# Side-chain variants of an antibody Fv against a VOC domain-containing protein

The target is a VOC domain-containing protein: MLAALDHVQLAAPPGTEDALRAFYTGALGMTEIPKPPVLAARGGCWFRAGSVQLHVGVERDFRPAKKAHPGLRVTGIDALAARLTAHGAPVTWDDDLPGHRRFYSEDPAGNRLEFLQPH

The starting design is an antibody Fv: VH: QVQLVQSGAEVKKPGASVKVSCKAFGYNFIFFAIHWVRQAPGQGLEWVGWIQPKSGETRYAQKFQGRVTMTRDTSISTAYMELSRLRSDDTAVYYCARLAVFSPDGGLSWGQGTMVTVSS VL: DIQMTQSPSSVSASVGDRVTIACQASQYINVFLNWYQQRPGKAPQLLIYAASNLQSGVPSRFSGSGSGTDFTLTINSLQPEDFATYYCQQMDSVPITFGGGTKLEIK

Folding the sequences together gives this model.
């Protein structure tokens, strides 16, 4: 049986790792976790916050998906939106999902991210 | 390495405008917001606002709303801050800064500052 | 707006001393606090981001701790180049705000 979501794999172009670290650790407050040495040579970076893991791998011809994205449950969604704004990330609210407050943002590579909080 | 180079000092009369430039080197300009922070002589640091170079989106501190305009030209990796209707208490060093903190080359990205003096 | 209260406003210390600087936010900011060093006539330089993460190239004698509203910068074994002004800065929300500064002077 499926037990849990272990991680979400995202992609980014080569040379974006510094921007990704600034966003995921500095703006989202995630912790960078070490990659196994054999994988570290490929570039990219891995992040954790509690049980949430995001892995960003290098993809040379990366183009961000327009629709596909992780949806991330959060607490303190207004504070998060304000902090992402302070870091220069886009914040687009909508109220189309009943029972939730949510907004969309992007990481520096252009990966679409959804942040949501139940009412 | 990451570097932000600002335009030179300006002396202005009250009521004039000033436009300060900030040219970025050593990184992909569109990935990081450029913040503007000022420091009056002998005083602390005061945030003016930021611009996201990819989109051109801006946010300004309330006290500067209506007087400040931040723009950029991505073709030359340059951000600009224009402050209008200057008054003597706008006399300060104006810094541009990149607040993205992870870089192999040391990560620290404040411009050298631009002194703007407003006197009659 | 989030006020950042920094203490002390100045401290006098000798080379080799340990110094602790405090910063208090007027509301909960989690770990979204940075520390800067500013030498006279120079731009500020980042030391610590997200409360406790040492910026690349910063000596290990600098450390940061805290979360929520109360934060501390510690400098172990002061060196001559450490005599400067230190600022905390919240990065939780706009407007971005700074502490009033702590001037570290040689005794």
């Amino acid at each position: 049986m499926l037990a849990a979501l272990d991680h979400v794999q995202l992609a980014a172009p080569p040379g974006t790792e510094d921007a990704l670290r600034a966003f995921y650790t500095g703006a989202l407050g995630m912790t960078e976790i070490p990659k196994p040495p054999v994988l570290a040579a490929r570039g990219g970076c891995w992040f954790r916050a509690g049980s949430v893991q995001l892995h960003v791998g290098v993809e040379r011809d990366f183009r961000p998906a327009k629709k596909a994205h992780p949806g991330l449950r959060v607490t303190g969604i207004d504070a998060l939106a304000a902090r992402l704004t302070a870091h220069g990330a886009p914040v687009t609210w909508d109220d189309d999902l009943p029972g939730h407050r949510r907004f969309y943002s992007e990481d520096p590579a252009g990966n679409r991210l959804e942040f949501l909080q139940p009412h | 390495q990451v570097q932000l180079v600002q335009s030179g000092a300006e002396v202005k009369k009250p009521g004039a405008s000033v436009k300060v430039s900030c040219k970025a080197f050593g990184y992909n300009f569109i990935f990081f917001a450029i913040h503007w922070v000022r420091q009056a002589p002998g005083q602390g640091l005061e945030w003016v606002g930021w611009i996201q170079p990819k989109s051109g989106e801006t946010r300004y501190a309330q006290k500067f709303q209506g007087r400040v305009t931040m723009t950029r030209d991505t073709s030359i990796s340059t951000a600009y801050m224009e402050l209008s209707r200057l008054r003597s208490d706008d006399t300060a060093v104006y810094y541009c800064a990149r607040l993205a903190v992870f870089s192999p080359d040391g990560g620290l990205s404040w411009g050298q500052g631009t002194m703007v003096t407003v006197s009659s | 707006d989030i006020q950042m209260t920094q203490s002390p406003s100045s401290v006098s210390a000798s080379v080799g001393d340990r110094v602790t600087i405090a910063c208090q936010a007027s509301q909960y900011i989690n770990v979204f606090l940075n520390w800067y060093q500013q030498r006279p006539g120079k731009a500020p330089q980042l030391l610590i981001y997200a409360a406790s993460n040492l910026q690349s190239g910063v000596p290990s004698r600098f450390s940061g701790s805290g979360s929520g509203t109360d934060f501390t910068l510690t400098i172990n074994s002061l060196q001559p180049e450490d005599f400067a002004t230190y600022y905390c800065q919240q990065m939780d929300s706009v407007p971005i705000t700074f502490g009033g500064g702590t001037k570290l002077e040689i005794k």

Residues are numbered sequentially along each chain. All structures are computed, and every outcome comes from comparing scores of predicted interfaces, not from measurement.

The starting Fv straddles two target helices. Heavy-chain Phe31, Phe32, Phe102 and Pro104 cover the first, around target Ala19. On the second, heavy-chain His35, Trp50 and Gln52 hydrogen-bond to the backbone at target Ala86, Thr85 and the loop residue Gly88, respectively. Light-chain Asp92 forms a salt bridge with target Arg83, and light-chain Met91 rests against target His87.

1. Heavy-chain Ser103 to Met is predicted to improve binding, and this mutant becomes the current lead. The serine only grazes target Asp18, and the methionine has no steady partner, so the contacts do not explain the gain.

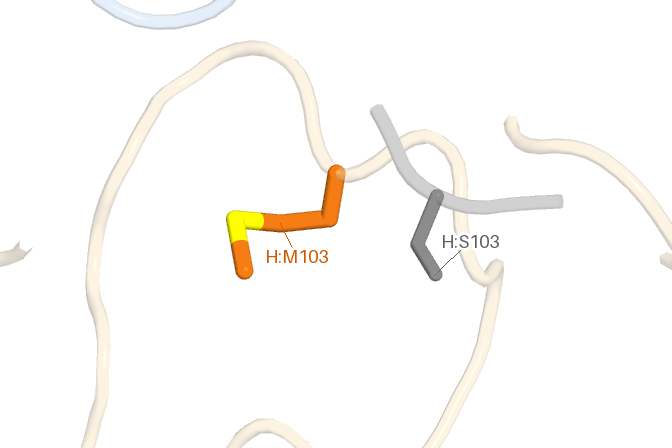
Heavy-chain Ser103 to Met, with the old binder laid onto the new pose, shows the old side chain in gray and the new in orange, while target residues, otherwise blue, are too distant to appear. These views use one predicted model apiece and draw its polar contacts as dashes; some don't hold up in repeat predictions, and the text doesn't count them.

2. With heavy-chain Phe31 to Tyr and light-chain Val94 to Ala, predicted affinity increases, and both edits are kept. The tyrosine retains target Thr16 and Pro108 but leaves Ala19; the alanine retains target Ala86 but leaves Thr85. Heavy-chain Val101 gains a backbone hydrogen bond to target His87. The smaller alanine may let the helix settle differently, but neither edit can be credited alone.

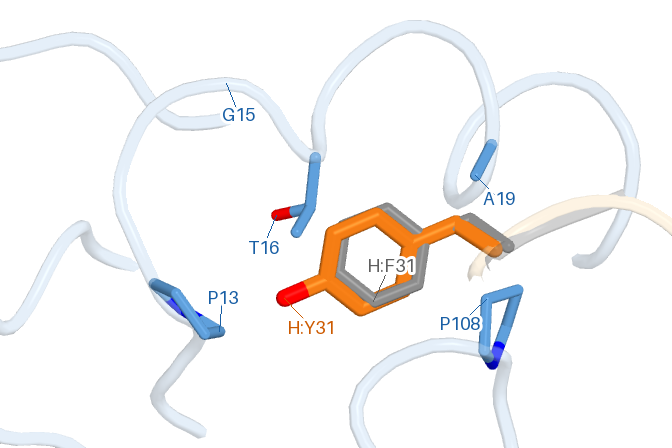
Heavy-chain Phe31 to Tyr, near target Thr16, Ala19 and Pro108.

3. Light-chain Phe32 to Trp is far inferior to the current lead by the score. The indole still meets target Arg83 and also reaches Gly29, but heavy-chain Phe102 loses target Thr25. The larger ring may disturb the neighbouring heavy-chain loop.

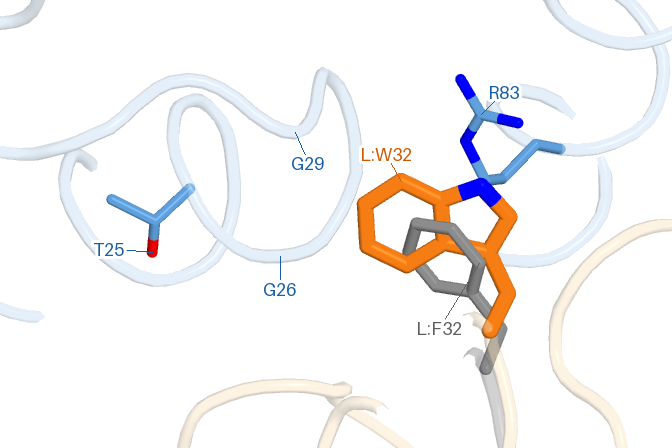
Light-chain Phe32 to Trp, near target Thr25, Gly29 and Arg83.

4. Heavy-chain Phe102 to Tyr improves predicted binding and joins the current lead. The ring's contact spreads from target Thr25 to include Arg21 and Gly26, and heavy-chain Val101 settles against target His87. Tyrosine keeps the aromatic face and adds a polar tip, which plausibly suits this partly polar helix surface.

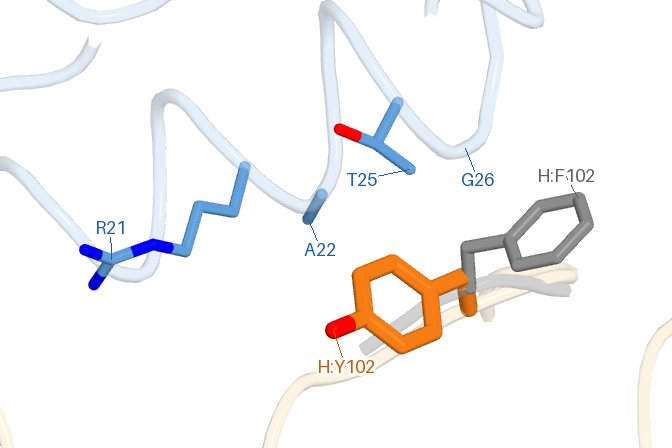
Heavy-chain Phe102 to Tyr, beside target Arg21, Thr25 and Gly26.

5. Combining heavy-chain Phe32 to His with light-chain Asp92 to Pro sharply reduces predicted binding. The mutant cannot be placed reliably. In the current lead, the phenylalanine covers target Asp18 and Ala19, and the aspartate holds target Arg83 through a salt bridge and a backbone hydrogen bond. Proline may distort that backbone, though the more polar histidine could also contribute.

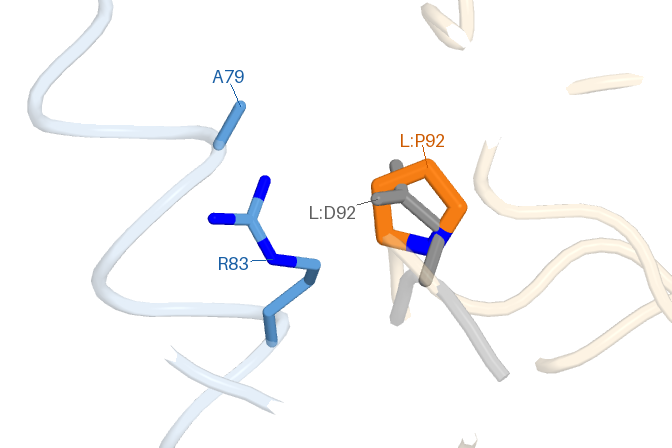
Light-chain Asp92 to Pro, with target Ala79 and Arg83.

6. For heavy-chain Tyr31 to Arg, heavy-chain Pro104 to Ala and light-chain Met91 to Thr, predicted affinity decreases steeply. The arginine trades target Thr16 for a salt bridge with Glu106, and the alanine gives up the proline's contacts with target Asp18, Arg21 and Ala22. The threonine stays on target His87. The pose shifts, and the new charge pair apparently cannot replace the lost grip on the first helix.

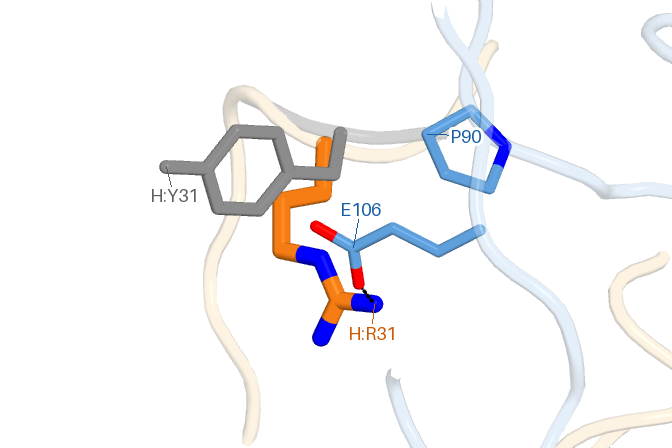
Heavy-chain Tyr31 to Arg, with the old binder overlaid on the new pose, near target Pro90 and Glu106.

7. Light-chain Asp92 to Asn leaves predicted binding essentially unchanged and is not adopted. The salt bridge with target Arg83 disappears, the backbone hydrogen bond survives, and light-chain Ser93 gains contact with target Ala82. The charge thus appears dispensable.

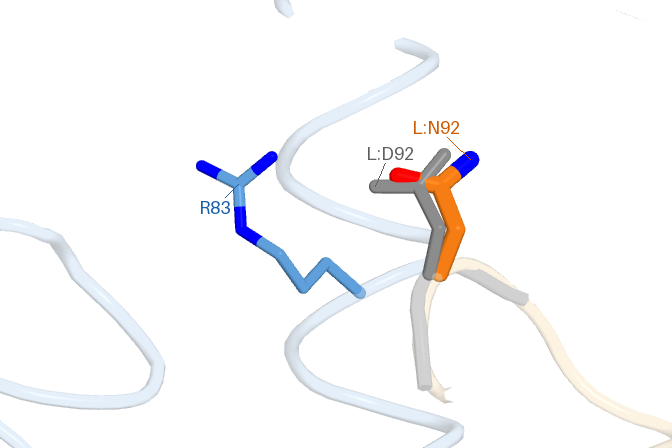
Light-chain Asp92 to Asn, beside target Arg83.

8. Heavy-chain Tyr31 to Phe, His35 to Arg and Arg59 to Lys are together predicted to impair binding severely. No dependable arrangement emerges. Phenylalanine is already accommodated at position 31 in the starting design, and lysine keeps the charge at 59. Suspicion therefore falls, without proof, on the long, charged arginine replacing a histidine that just brushes target Ala86.

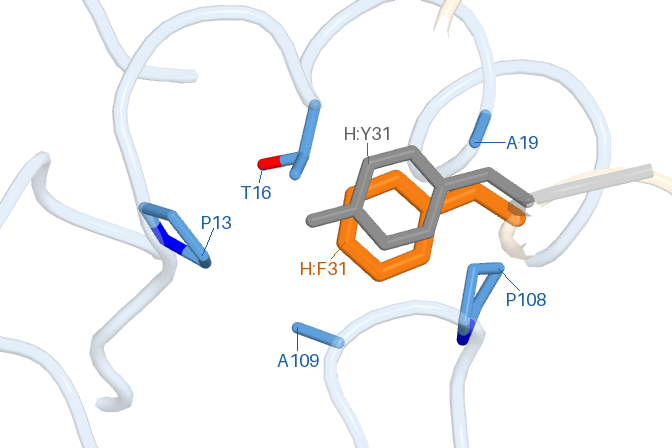
Heavy-chain Tyr31 to Phe, near target Thr16, Ala19 and Pro108.

9. Heavy-chain His35 to Met greatly decreases predicted affinity. The histidine's slight contact with target Ala86 vanishes. Although some contacts form elsewhere, heavy-chain Val101 loses its hydrogen bond to target His87, and heavy-chain Phe32 and Pro104 lose target Asp18 and Arg21, respectively. The histidine may matter chiefly by supporting the surrounding loops.

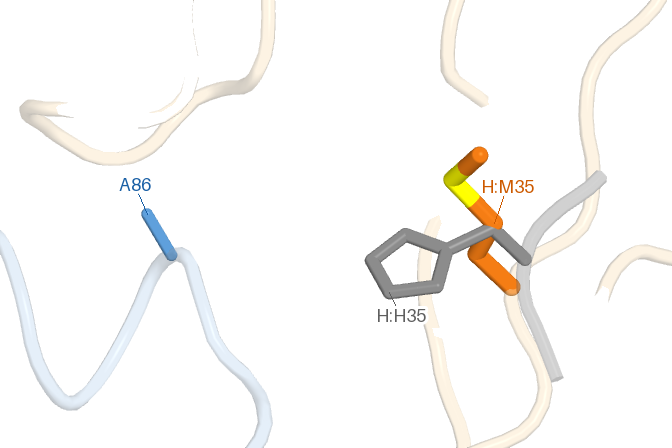
Heavy-chain His35 to Met, with target Ala86.

10. The mutant carrying heavy-chain Tyr31 to Met, heavy-chain Val101 to Gln and light-chain Met91 to His is markedly inferior by the score. Its placement is too uncertain to interpret. Two edits put polar groups where nonpolar side chains meet target His87, and the other removes the ring over target Thr16; any could be responsible.

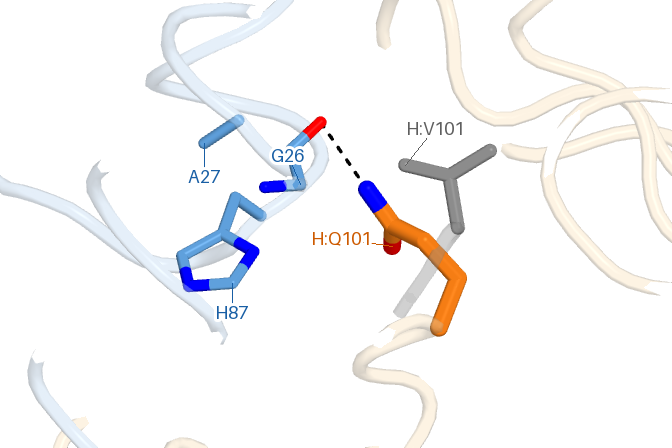
Heavy-chain Val101 to Gln, near target Gly26, Ala27 and His87.

11. With heavy-chain Phe32 to Arg, predicted binding is strongly reduced. The side chain abandons target Asp18 and Ala19 and hydrogen-bonds to the backbone of target Gly88. The pose shifts, and heavy-chain Trp50 loses its hydrogen bond to target Thr85. A nearby aspartate evidently does not guarantee a salt bridge, and this site seems to prefer an uncharged packing surface.

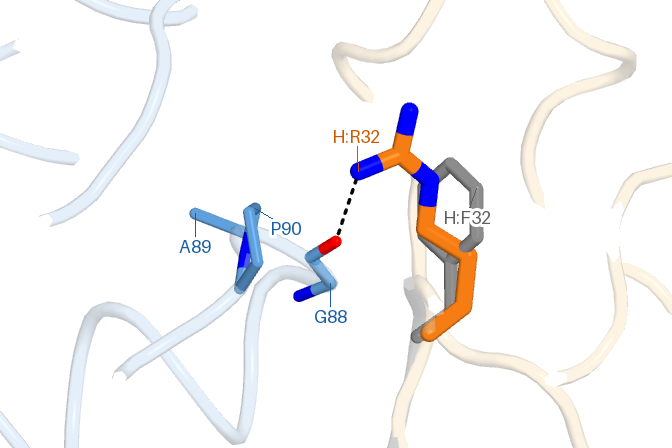
Heavy-chain Phe32 to Arg, with the old binder overlaid on the new pose, near target Gly88, Ala89 and Pro90.

12. Heavy-chain Phe32 to Met is about equal by the score, so the current lead stands. Methionine keeps target Ala19 while releasing Asp18, and heavy-chain Pro104 loses target Ala22. Nonpolar cover for target Ala19 appears sufficient, even without a ring.

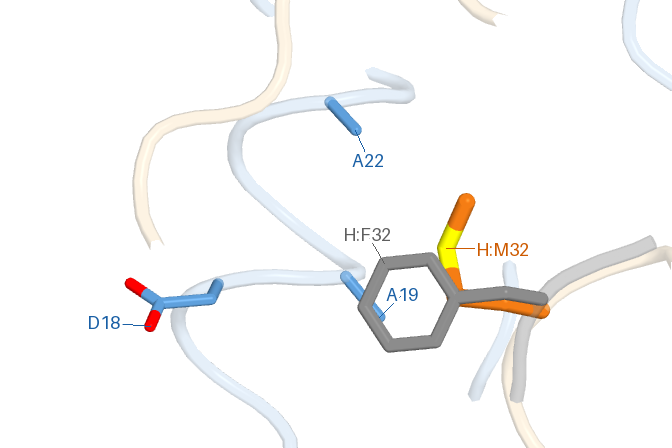
Heavy-chain Phe32 to Met, beside target Asp18, Ala19 and Ala22.

13. Heavy-chain Tyr102 to Phe, Pro104 to Ile and Asp105 to Gly bring a large decrease in predicted affinity. The ring moves from target Arg21, Thr25 and Gly26 to Ala22 and His87, and the isoleucine only skims the helix that proline covers. Position 105 has no steady contact in either form. Removing proline while adding glycine may loosen the loop.

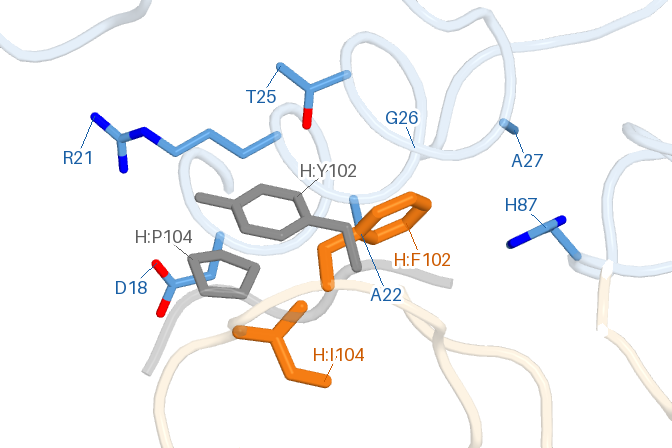
Heavy-chain Tyr102 to Phe and Pro104 to Ile, near target Asp18, Arg21, Ala22, Thr25 and His87.

14. Heavy-chain Tyr31 to Val, His35 to Tyr and Pro104 to Met are predicted to impair binding greatly. The new tyrosine hydrogen-bonds to the backbone of target Ala86, His87 and Gly88. However, the valine loses target Thr16, the methionine keeps only a faint touch on target Ala22, and heavy-chain Val101 loses its bond to target His87. The added bonds seem not to repay these losses.

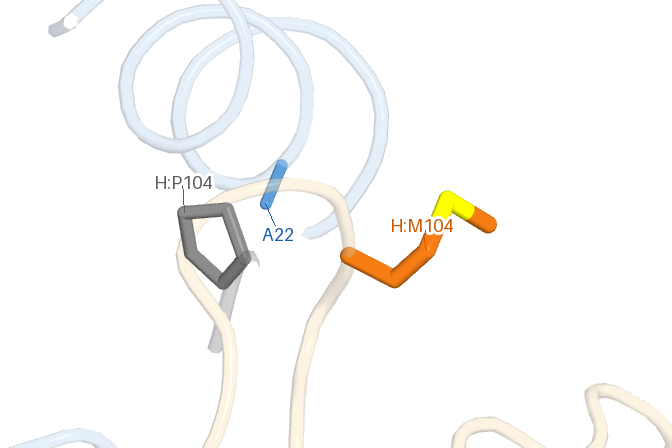
Heavy-chain Pro104 to Met, with the old binder overlaid on the new pose, beside target Ala22.

15. The mutant with heavy-chain Phe32 to Tyr, Arg59 to His and Ala100 to Tyr is superior by the score and becomes the current lead. Tyr32 leaves target Asp18 but still covers Ala19 and hydrogen-bonds to its backbone, while His59 firms up a marginal contact with target Thr85. Where alanine scarcely reaches target His87, Tyr100 meets both it and target Ala22. Bridging the helices plausibly helps, though the edits are not tested separately.

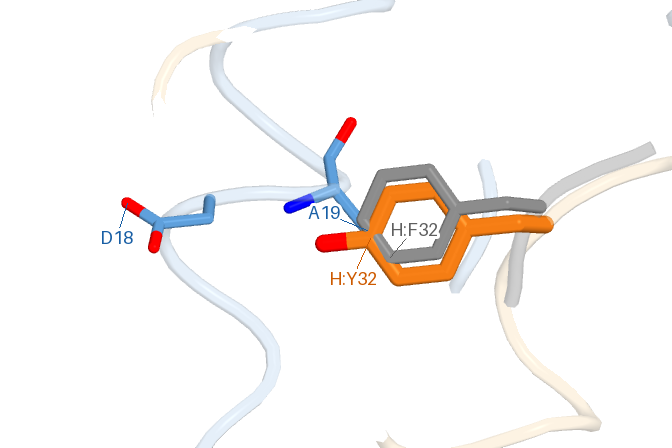
Heavy-chain Phe32 to Tyr, beside target Asp18 and Ala19.

16. With heavy-chain Gln52 to Phe, light-chain Phe32 to Trp and light-chain Ala94 to Leu, predicted binding is greatly reduced. The modelled complex is unreliable. Phenylalanine cannot reproduce the glutamine's hydrogen bond to target Gly88, and leucine may crowd target Thr85 and Ala86. The tryptophan, replacing a ring against target Arg83 and His87, is already unfavourable alone in mutant 3.

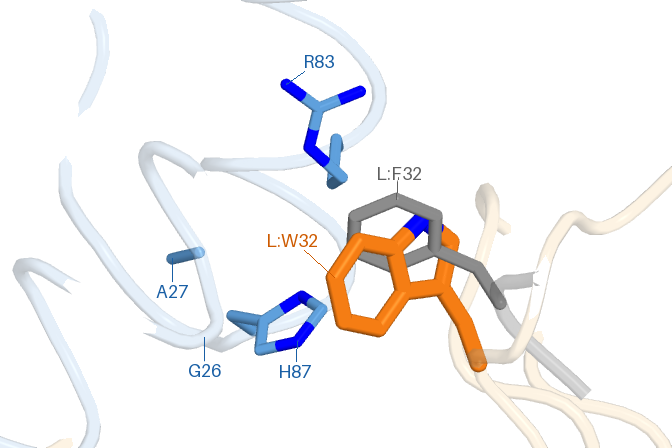
Light-chain Phe32 to Trp, near target Gly26, Ala27, Arg83 and His87.

The best design overall is mutant 15, far superior to the start by the score and with a confidently predicted interface. It carries heavy-chain Tyr31, Tyr32, His59, Tyr100, Tyr102 and Met103, together with light-chain Ala94.

Its sequence is: VH: QVQLVQSGAEVKKPGASVKVSCKAFGYNFIYYAIHWVRQAPGQGLEWVGWIQPKSGETHYAQKFQGRVTMTRDTSISTAYMELSRLRSDDTAVYYCARLYVYMPDGGLSWGQGTMVTVSS VL: DIQMTQSPSSVSASVGDRVTIACQASQYINVFLNWYQQRPGKAPQLLIYAASNLQSGVPSRFSGSGSGTDFTLTINSLQPEDFATYYCQQMDSAPITFGGGTKLEIK

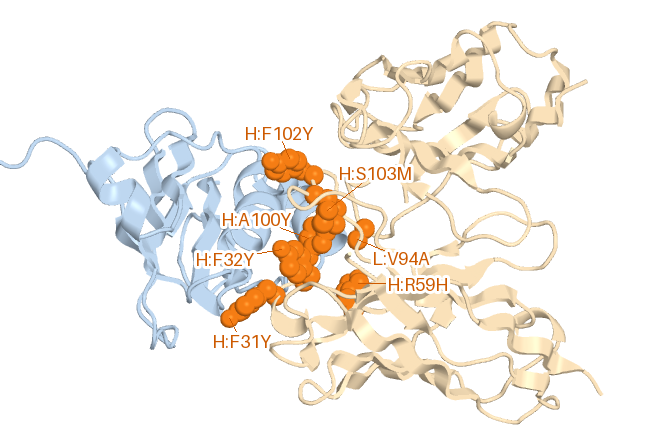
The final complex, with the target pale blue, the binder pale orange and side chains that differ from the start as orange spheres.

The predictions favor a binder that holds both target helices at once. On the first, they favor tyrosines at heavy-chain 31 and 102, proline at heavy-chain 104, and an uncharged aromatic residue or methionine at heavy-chain 32 over target Ala19. Heavy-chain Tyr100 and Val101 span the helices and, with light-chain Met91 and Phe32, surround target His87 with largely nonpolar surface.

Along the second helix and the following loop, the favored design bonds to the target backbone through heavy-chain Trp50 and Gln52 and light-chain Asp92 and Ala94. Asparagine serves about equally at light-chain 92, while heavy-chain 35 is best left as histidine despite its slight contact. The predictions disfavor arginine at heavy-chain 32, tryptophan at light-chain 32, and combinations that gain polar contacts at the cost of packing on the first helix. Proline at light-chain 92 and added bulk at light-chain 94 are also suspect, though each is tested only alongside other edits.